# A nanobody on the helical face of a DUF6123 protein

The surface this nanobody covers is mostly helical, with aromatic and aliphatic side chains set among polar ones and loops along its edges. It belongs to a DUF6123 family protein from Bacillaceae. The binder meets it with all three CDR loops and part of its framework.

Target sequence: MHIDSTGNYIEFLSSKGIHLTENHIAFIYFGKKYTDSEEEVVNVAIETTLKVQVKFEGSYYIALLEAMKQAGVENYFEAKRFVQKNRIVPKTLHREKQPQNSI

Starting nanobody: QVQLVESGGGLVQAGGSLRLSCAASGSISSTLTVGWYRQAPGKQRELVATITSSGSTYYADSVKGRFTISRDNAKNTVYLQMNSLKPEDTAVYYCRHVLLQGGRLDSYWGQGTQVTVSS

Structure prediction before any mutation:
Amino acid sequence: MHIDSTGNYIEFLSSKGIHLTENHIAFIYFGKKYTDSEEEVVNVAIETTLKVQVKFEGSYYIALLEAMKQAGVENYFEAKRFVQKNRIVPKTLHREKQPQNSI
Amino acid sequence: QVQLVESGGGLVQAGGSLRLSCAASGSISSTLTVGWYRQAPGKQRELVATITSSGSTYYADSVKGRFTISRDNAKNTVYLQMNSLKPEDTAVYYCRHVLLQGGRLDSYWGQGTQVTVSS
Repeated sequence: MHIDSTGNYIEFLSSKGIHLTENHIAFIYFGKKYTDSEEEVVNVAIETTLKVQVKFEGSYYIALLEAMKQAGVENYFEAKRFVQKNRIVPKTLHREKQPQNSI
Repeated sequence: QVQLVESGGGLVQAGGSLRLSCAASGSISSTLTVGWYRQAPGKQRELVATITSSGSTYYADSVKGRFTISRDNAKNTVYLQMNSLKPEDTAVYYCRHVLLQGGRLDSYWGQGTQVTVSS
């Protein structure tokens, strides 16, 4: 069974110690409106972003929603299949290439 | 592969304007989003603005009404127009592309461009 409401999913994350900021929540709902995505699809995008980025990261989340919309994803099971098929889950990633390192 | 080069940073007085550019080279036809981030010394990197492949835009509250993100697909370049600059905007600014490659979502970062806003 999966959580089909984005509001309930955000509350579930809070109960697990993952507290999204007001800015994160604003980005979540803007992305939902922009892509006209069902809440179940939004929840998979949030979940995947947290797994891959270790934190909520807005530009990754929106990119994932857009990719799923372009693929015609409309529900939870299609979203989970999309993520699995496209290897969008972590493979024990060490880290992204990031500009935080001074050269 | 994709390489990103930021430019357009510099020193500017408060109230002034700068336009940052992020030029991408390589195969970028599948870019889904481009984001501008900034990191001030001793602070965490934060998302400033993002633009999707269809042109929809997002802005952090701290920059709404002052910054505008835009894209020129013919030049493979994304811009950040920064108006009414404040000392709090002082940071290294980075662009990030998120794209679909070979069935995977990958991201690339630029090396950054310094913006310094003097009071």

Residues are numbered sequentially along each chain, not by an antibody scheme. Every structure and outcome here is a model's prediction, and none has been tested experimentally. Each mutant is built on, and compared with, the best design so far.

## CDR2 and the neighbouring loops

The first mutant changes binder serine 53 to glutamate, in CDR2. The serine hydrogen bonds to target Glu66. Should we worry that this wrecks binding?

Prediction: Yes, binding is expected to worsen. The model cannot place the mutant confidently. Putting one carboxylate beside another plausibly turns a hydrogen bond into repulsion.

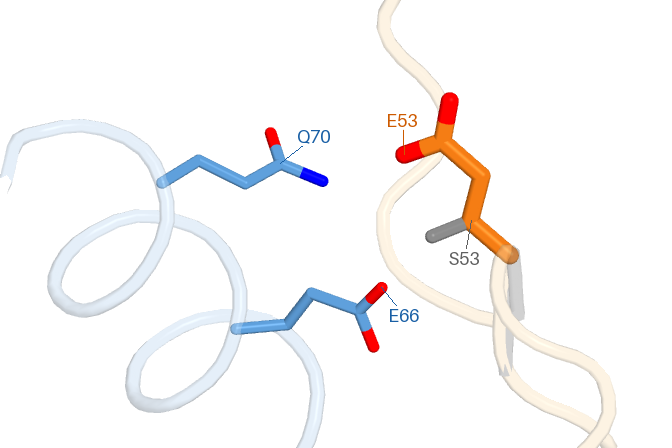
Serine 53 to glutamate, laid onto the earlier pose near target Glu66 and Gln70, with the old side chain gray, the new one orange and target residues blue. These views use one predicted model apiece and draw its polar contacts as dashes; the description keeps to bonds found in a majority of the models.

Next come threonine 33 to glycine, tyrosine 59 to arginine and glycine 103 to aspartate. Binder Thr33, in CDR1, hydrogen bonds to the backbone of target Ser59 and rests against Ile62 and Ala63. Binder Tyr59 has no steady contact, and Gly103 grazes target Asn86. Is this a gain or a loss?

Prediction: A loss, with no reliable pose. Glycine gives up Thr33's side chain, which may matter, but the two new charges could also contribute.

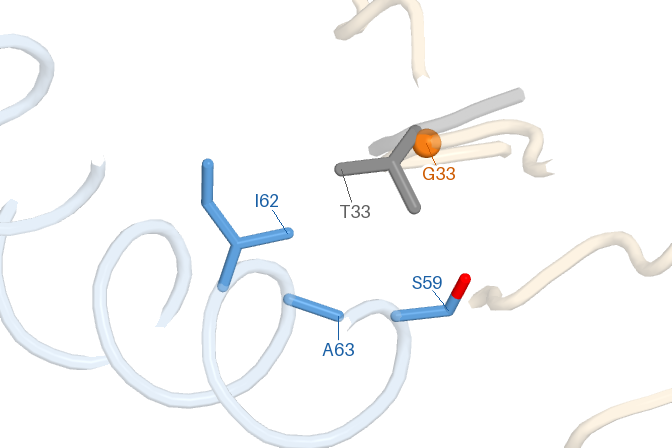
Threonine 33 to glycine, with target Ser59, Ile62 and Ala63.

Now take serine 53 to alanine, leucine 105 to isoleucine and serine 107 to threonine. Besides Ser53's bond to target Glu66, this involves two CDR3 residues: Leu105 lies against target Tyr60 and Leu64, and Ser107 brushes target Glu96. True or false: binding changes very little.

Prediction: False; modelled binding deteriorates, and the pose is uncertain. The replacements look conservative, but they remove a hydroxyl and add branching near the backbone at two sites. Their effects cannot be separated.

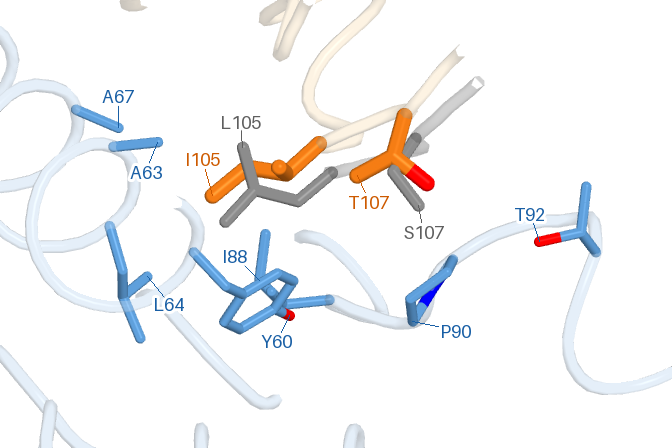
Leucine 105 to isoleucine and serine 107 to threonine, with target residues including Tyr60, Ala63 and Leu64.

How would binding shift with serine 53 to leucine alone, again replacing the binder's link to target Glu66?

Prediction: It would likely weaken. No convincing pose emerges. Glutamate, alanine and leucine all lack serine's hydroxyl, so the lost hydrogen bond is a possible common explanation on this starting design.

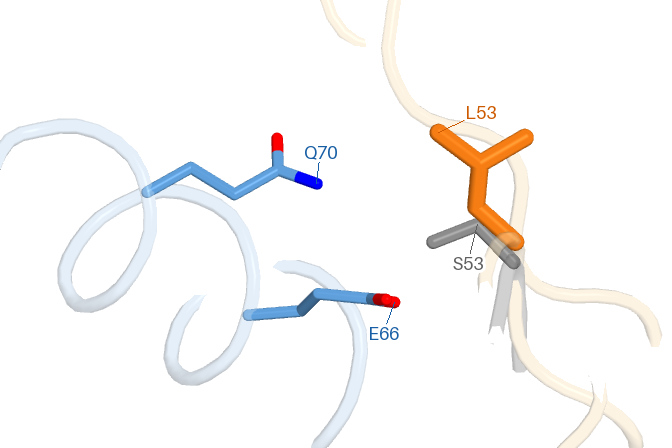
Serine 53 to leucine, with target Glu66 and Gln70.

This mutant combines leucine 32 to tyrosine, tyrosine 58 to leucine and glycine 103 to leucine. Binder Leu32 contacts target Ala63, Tyr58 leans on target Phe27 and Phe30, and Gly103 skims target Asn86. Does it lose or gain affinity?

Prediction: Neither; it comes out about level and is not kept. Its pose is uncertain, so there are no dependable contacts to explain the tie.

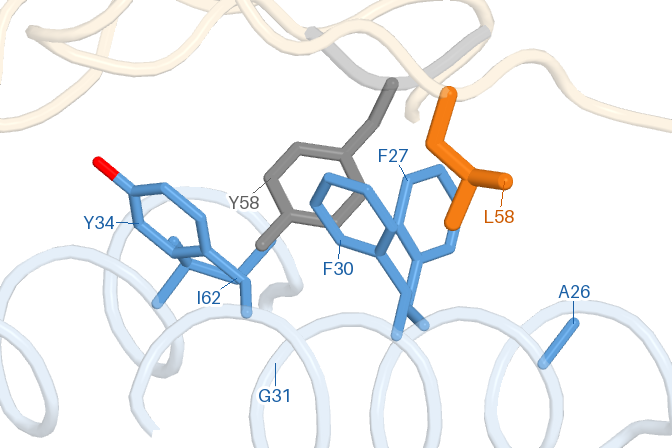
Tyrosine 58 to leucine, with target residues including Phe27, Phe30 and Tyr34.

Consider threonine 33 to asparagine, threonine 52 to aspartate and serine 54 to asparagine. Binder Thr33 touches target Ser59, Ile62 and Ala63, while Thr52 and Ser54 both contact and hydrogen bond to target Tyr34. Is there reason to fear for binding?

Prediction: Yes, it is predicted to worsen, and the model settles on no clear pose. All three new residues can hydrogen bond, but perhaps their shapes or the added charge fit poorly here.

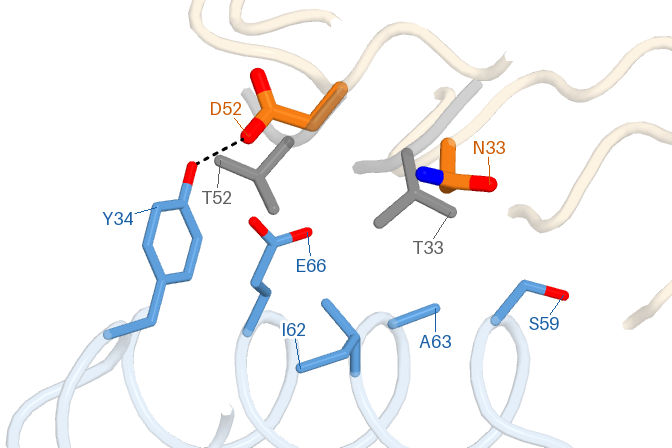
Threonine 33 to asparagine and threonine 52 to aspartate, with target Tyr34, Ser59, Ile62, Ala63 and Glu66.

## Around the target's Glu57 and Ser59

The next replacements are threonine 52 to serine, arginine 96 to leucine and arginine 104 to asparagine. Binder Thr52 bonds to target Tyr34. Arg96 hydrogen bonds to target Gln53 and forms salt bridges with target Glu57 and Glu96, while Arg104 only brushes target Asn86 and Arg87. Gain or loss?

Prediction: Neither one, so the starting design stays. Ser52 preserves the Tyr34 contacts, Leu96 hardly reaches target Glu57 and Ser59, and Asn104 remains peripheral. Binder Tyr37 gains a hydrogen bond to the backbone of target Gly58, while Thr33 loses its backbone bond. The salt bridges seem dispensable in this combination.

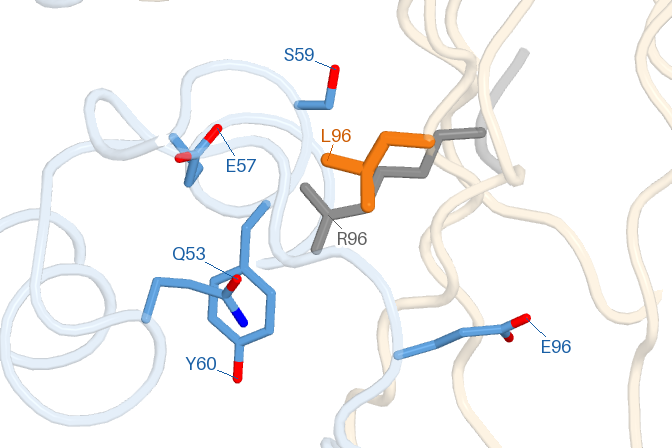
Arginine 96 to leucine, with target Gln53, Glu57, Ser59, Tyr60 and Glu96.

Take leucine 32 to isoleucine, threonine 33 to isoleucine and serine 56 to tyrosine. Binder Leu32 and Thr33 share target Ala63, Thr33 also reaches Ser59 and Ile62, and Ser56 sits against target Tyr34. True or false: binding hardly moves.

Prediction: False; computed binding deteriorates, without a trustworthy pose. Losing Thr33's hydroxyl or crowding target Tyr34 could be responsible, but neither is isolated.

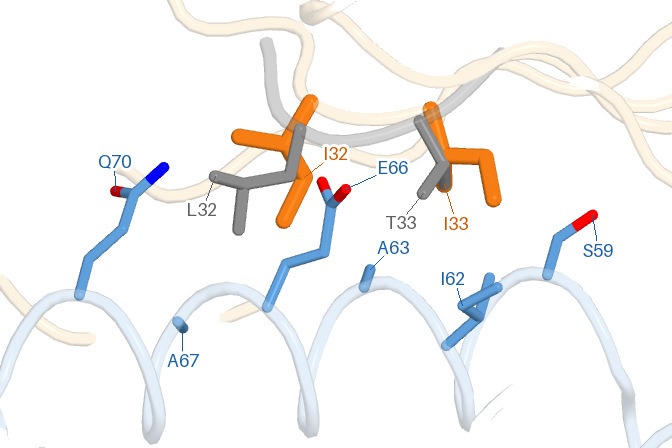
Threonine 33 to isoleucine and leucine 32 to isoleucine, with target residues including Ser59, Ile62 and Ala63.

How would binding respond to threonine 33 to lysine alone, at the binder's contact with target Ser59, Ile62 and Ala63?

Prediction: It would probably weaken, and the placement is unresolved. Although target Glu66 is nearby, a charged amine may be a poor match for the nonpolar Ile62 and Ala63.

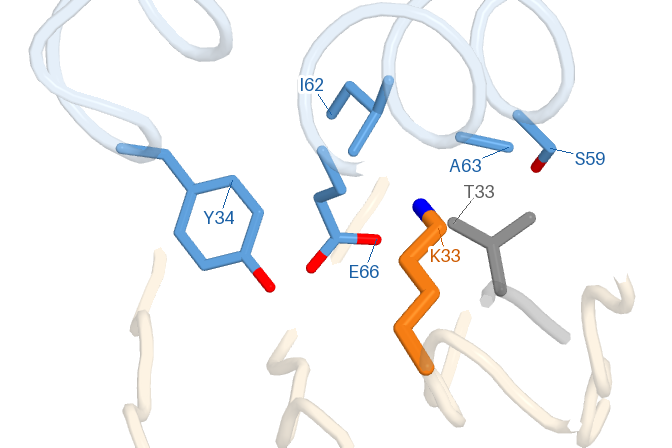
Threonine 33 to lysine, with target Tyr34, Ser59, Ile62, Ala63 and Glu66.

Binder Val98, in CDR3, nestles against target Ser59, Tyr60 and Ala63. Does valine 98 to aspartate lose or gain affinity?

Prediction: It gains predicted affinity and becomes the best design so far. Asp98 keeps contact with Ser59 and Tyr60 and hydrogen bonds to Tyr60's backbone. The pose shifts: binder Thr33 now bonds to target Glu66 instead of Ser59, Tyr37 bonds to the target's Gly58 backbone, and Thr52 meets target Phe30. Binder Leu32 and Thr33 leave target Ala63. A carboxylate probably suits this spot because it can accept hydrogen bonds that valine cannot.

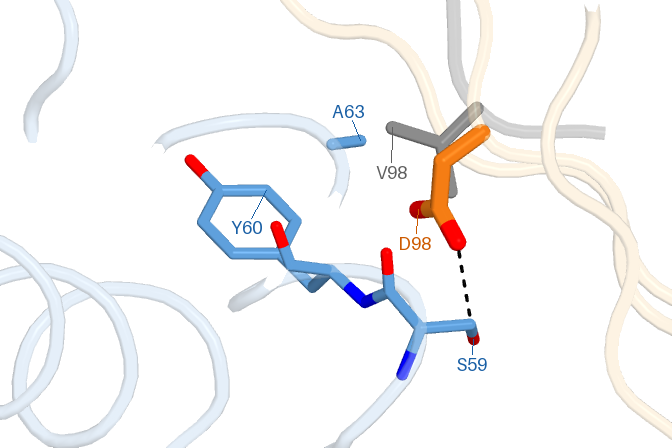
Valine 98 to aspartate, with target Ser59, Tyr60 and Ala63.

## CDR3 and the flanking helices

Binder Gly102 makes no lasting contact with the target. Should glycine 102 to tyrosine worry us?

Prediction: No, it seems to leave binding alone, and it is not adopted. Tyr102 finds no steady partner either, which may explain the indifference. Elsewhere, binder Leu32 regains target Ala63 while Tyr37, Thr52 and Tyr58 each lose a contact.

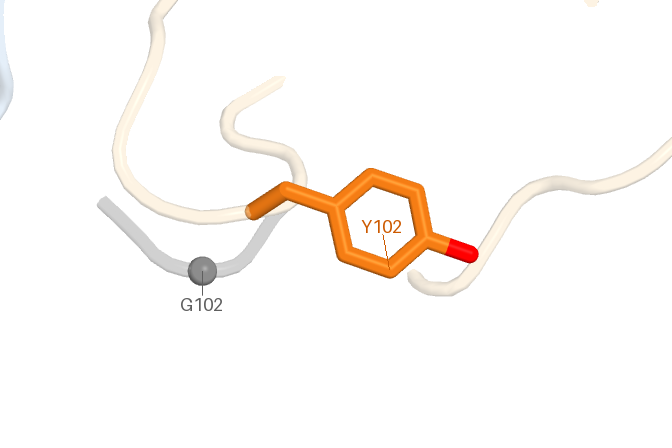
Glycine 102 to tyrosine, with no target residue close enough to draw.

Binder Leu105 now fits against target Tyr60, Ala63 and Leu64. Would leucine 105 to lysine be a gain or a loss?

Prediction: A large loss, with no credible pose. This patch is hydrophobic, and lysine probably sacrifices leucine's snug fit while bringing a charge that is costly to bury.

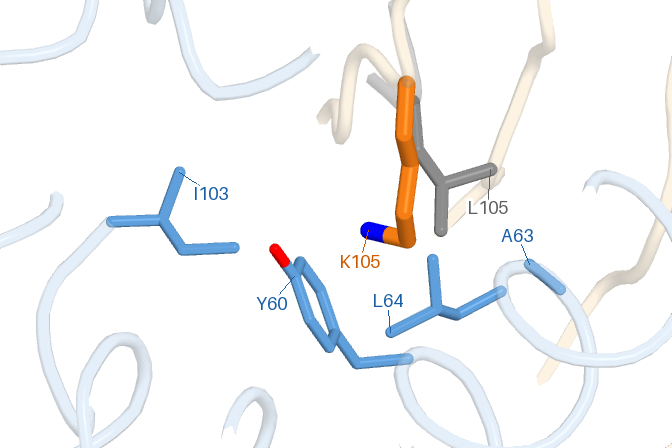
Leucine 105 to lysine, with target Tyr60, Ala63, Leu64 and Ile103.

Next are threonine 33 to methionine, serine 54 to arginine and leucine 99 to valine. Binder Thr33 contacts target Ile62 and bonds to Glu66, Ser54 bonds to and touches target Tyr34, and Leu99 has no steady partner. True or false: binding changes very little.

Prediction: False; modelled binding improves greatly, and all three carry forward. Met33 lies on target Ala63, Arg54 engages target Tyr34 through both side-chain and backbone hydrogen bonds, and Val99 stays out of contact. Binder Asp98 loses its bond to the target's Tyr60 backbone. The richer Tyr34 contacts and methionine's flexible, nonpolar chain are plausible contributors, but no single replacement can claim the gain.

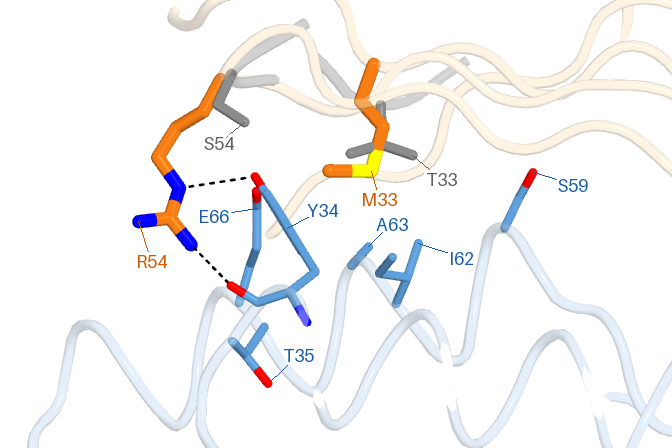
Serine 54 to arginine and threonine 33 to methionine, with target residues including Tyr34, Ile62, Ala63 and Glu66.

Binder Asp98 still rests on target Ser59 and Tyr60. How would binding shift with aspartate 98 to valine, restoring the original residue?

Prediction: It would likely weaken sharply, and the pose becomes unreliable. Aspartate thus outperforms valine in two backgrounds. Since its bond to the Tyr60 backbone is already gone, that bond alone cannot explain the preference; a broader need for polarity beside Ser59 might.

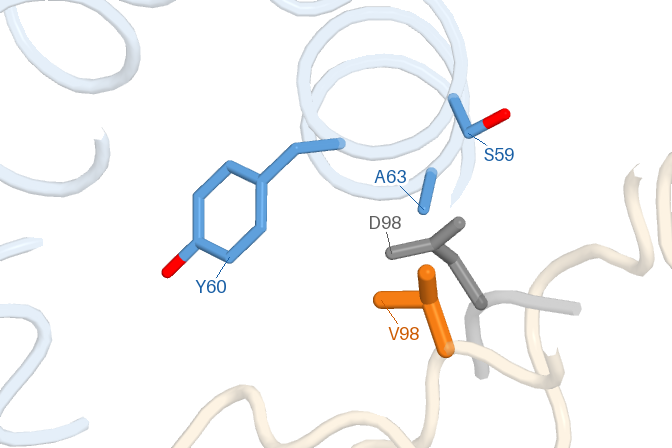
Aspartate 98 to valine, with target Ser59, Tyr60 and Ala63.

## The aromatic side chains and their neighbours

Binder Tyr58, in CDR2, lies against target Phe27 and Phe30. Does tyrosine 58 to glycine lose or gain affinity?

Prediction: It gains computed affinity and is the new best design so far. Gly58 scarcely touches the phenylalanines, and the pose shifts. Binder Leu32 settles onto target Ala63, Glu66 and Ala67, while Ser53 loses its bonds to target Tyr34 and Glu66, and Arg54 loses a backbone bond to Tyr34. Removing the ring may let the nanobody seat itself better overall.

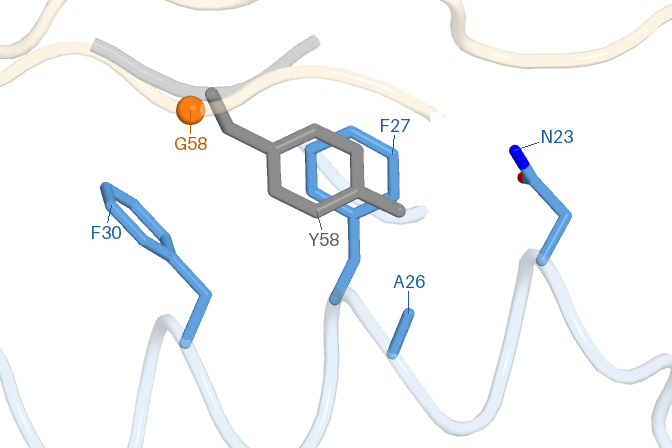
Tyrosine 58 to glycine, with target Asn23, Ala26, Phe27 and Phe30.

Consider methionine 33 to phenylalanine, tyrosine 59 to arginine and aspartate 98 to leucine. Binder Met33 covers target Ser59, Ile62 and Ala63, Tyr59 grazes target Phe27, and Asp98 bonds to target Ser59 and touches Tyr60. Might this wreck binding?

Prediction: Yes, binding is expected to become much worse, with no well-defined pose. A nonpolar residue at 98 echoes the valine result, though the rigid ring at 33 or the new arginine may add to the damage.

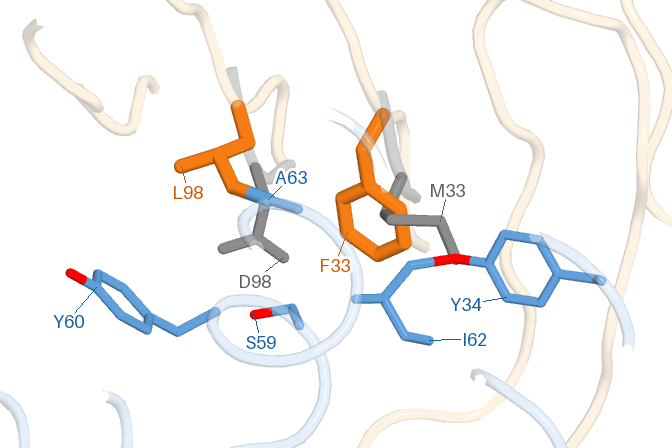
Aspartate 98 to leucine and methionine 33 to phenylalanine, with target Tyr34, Ser59, Tyr60, Ile62 and Ala63.

Now take arginine 96 to leucine, leucine 100 to isoleucine and leucine 105 to alanine. Binder Arg96 bonds to target Gln53 and rests on Glu57, Leu100 touches target Ala67, and Leu105 covers target Tyr60, Ala63 and Leu64. Gain or loss?

Prediction: A large loss, and the model cannot dock it with confidence. Alanine probably leaves the hydrophobic patch underfilled. Leu96 was tolerated earlier, but in a different background, so none of the three can be cleared.

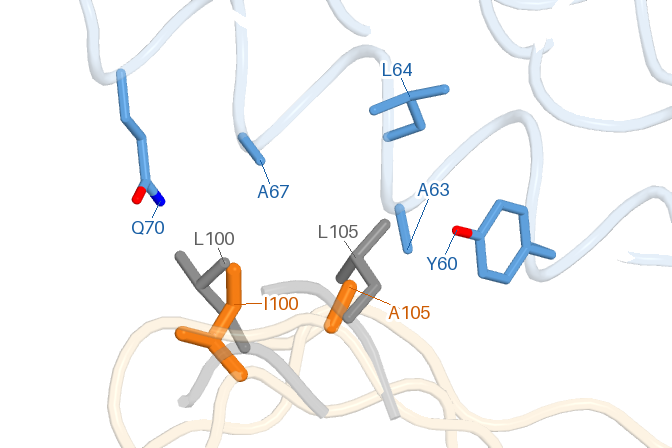
Leucine 105 to alanine and leucine 100 to isoleucine, laid onto the earlier pose with target Tyr60, Ala63, Leu64, Ala67 and Gln70.

## What this target wants

The best design overall carries Met33, Arg54, Gly58, Asp98 and Val99. It is predicted to bind far better than the start, with a confidently modelled interface.

Final nanobody: QVQLVESGGGLVQAGGSLRLSCAASGSISSTLMVGWYRQAPGKQRELVATITSRGSTGYADSVKGRFTISRDNAKNTVYLQMNSLKPEDTAVYYCRHDVLQGGRLDSYWGQGTQVTVSS

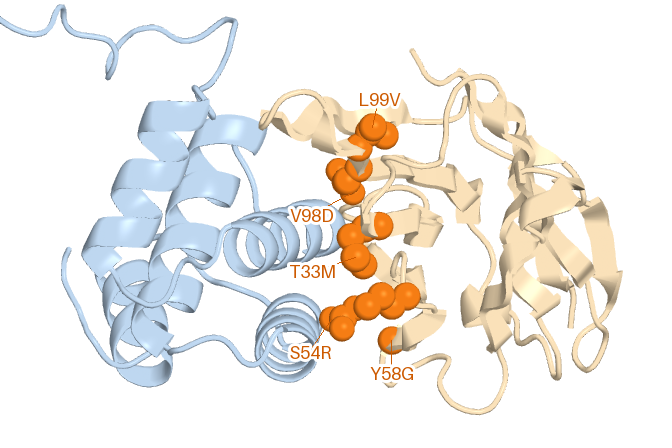
The final complex, with the target pale blue, the binder pale orange and side chains that differ from the start as orange spheres.

The predictions favor nonpolar coverage of the target helix running from Ser59 to Ala67, supplied by binder Leu32, Met33, Leu100 and Leu105. Beside it, they favor aspartate at binder position 98, hydrogen bonding to target Ser59 along with framework Tyr37.

At target Tyr34, they favor hydrogen-bonding partners: a small hydroxyl residue at binder position 52 and arginine at 54, which also forms a final salt bridge with target Glu66. Arg54 and Met33 are supported only as part of their joint mutant. Glycine is preferred to tyrosine at binder position 58, leaving Leu47, Thr50 and Thr52 to cover target Phe27 and Phe30.

The predictions argue against lysine at binder positions 33 and 105 and a nonpolar residue at 98. They also disfavor glutamate or leucine at 53, at least in the starting pose, where serine bonds to target Glu66.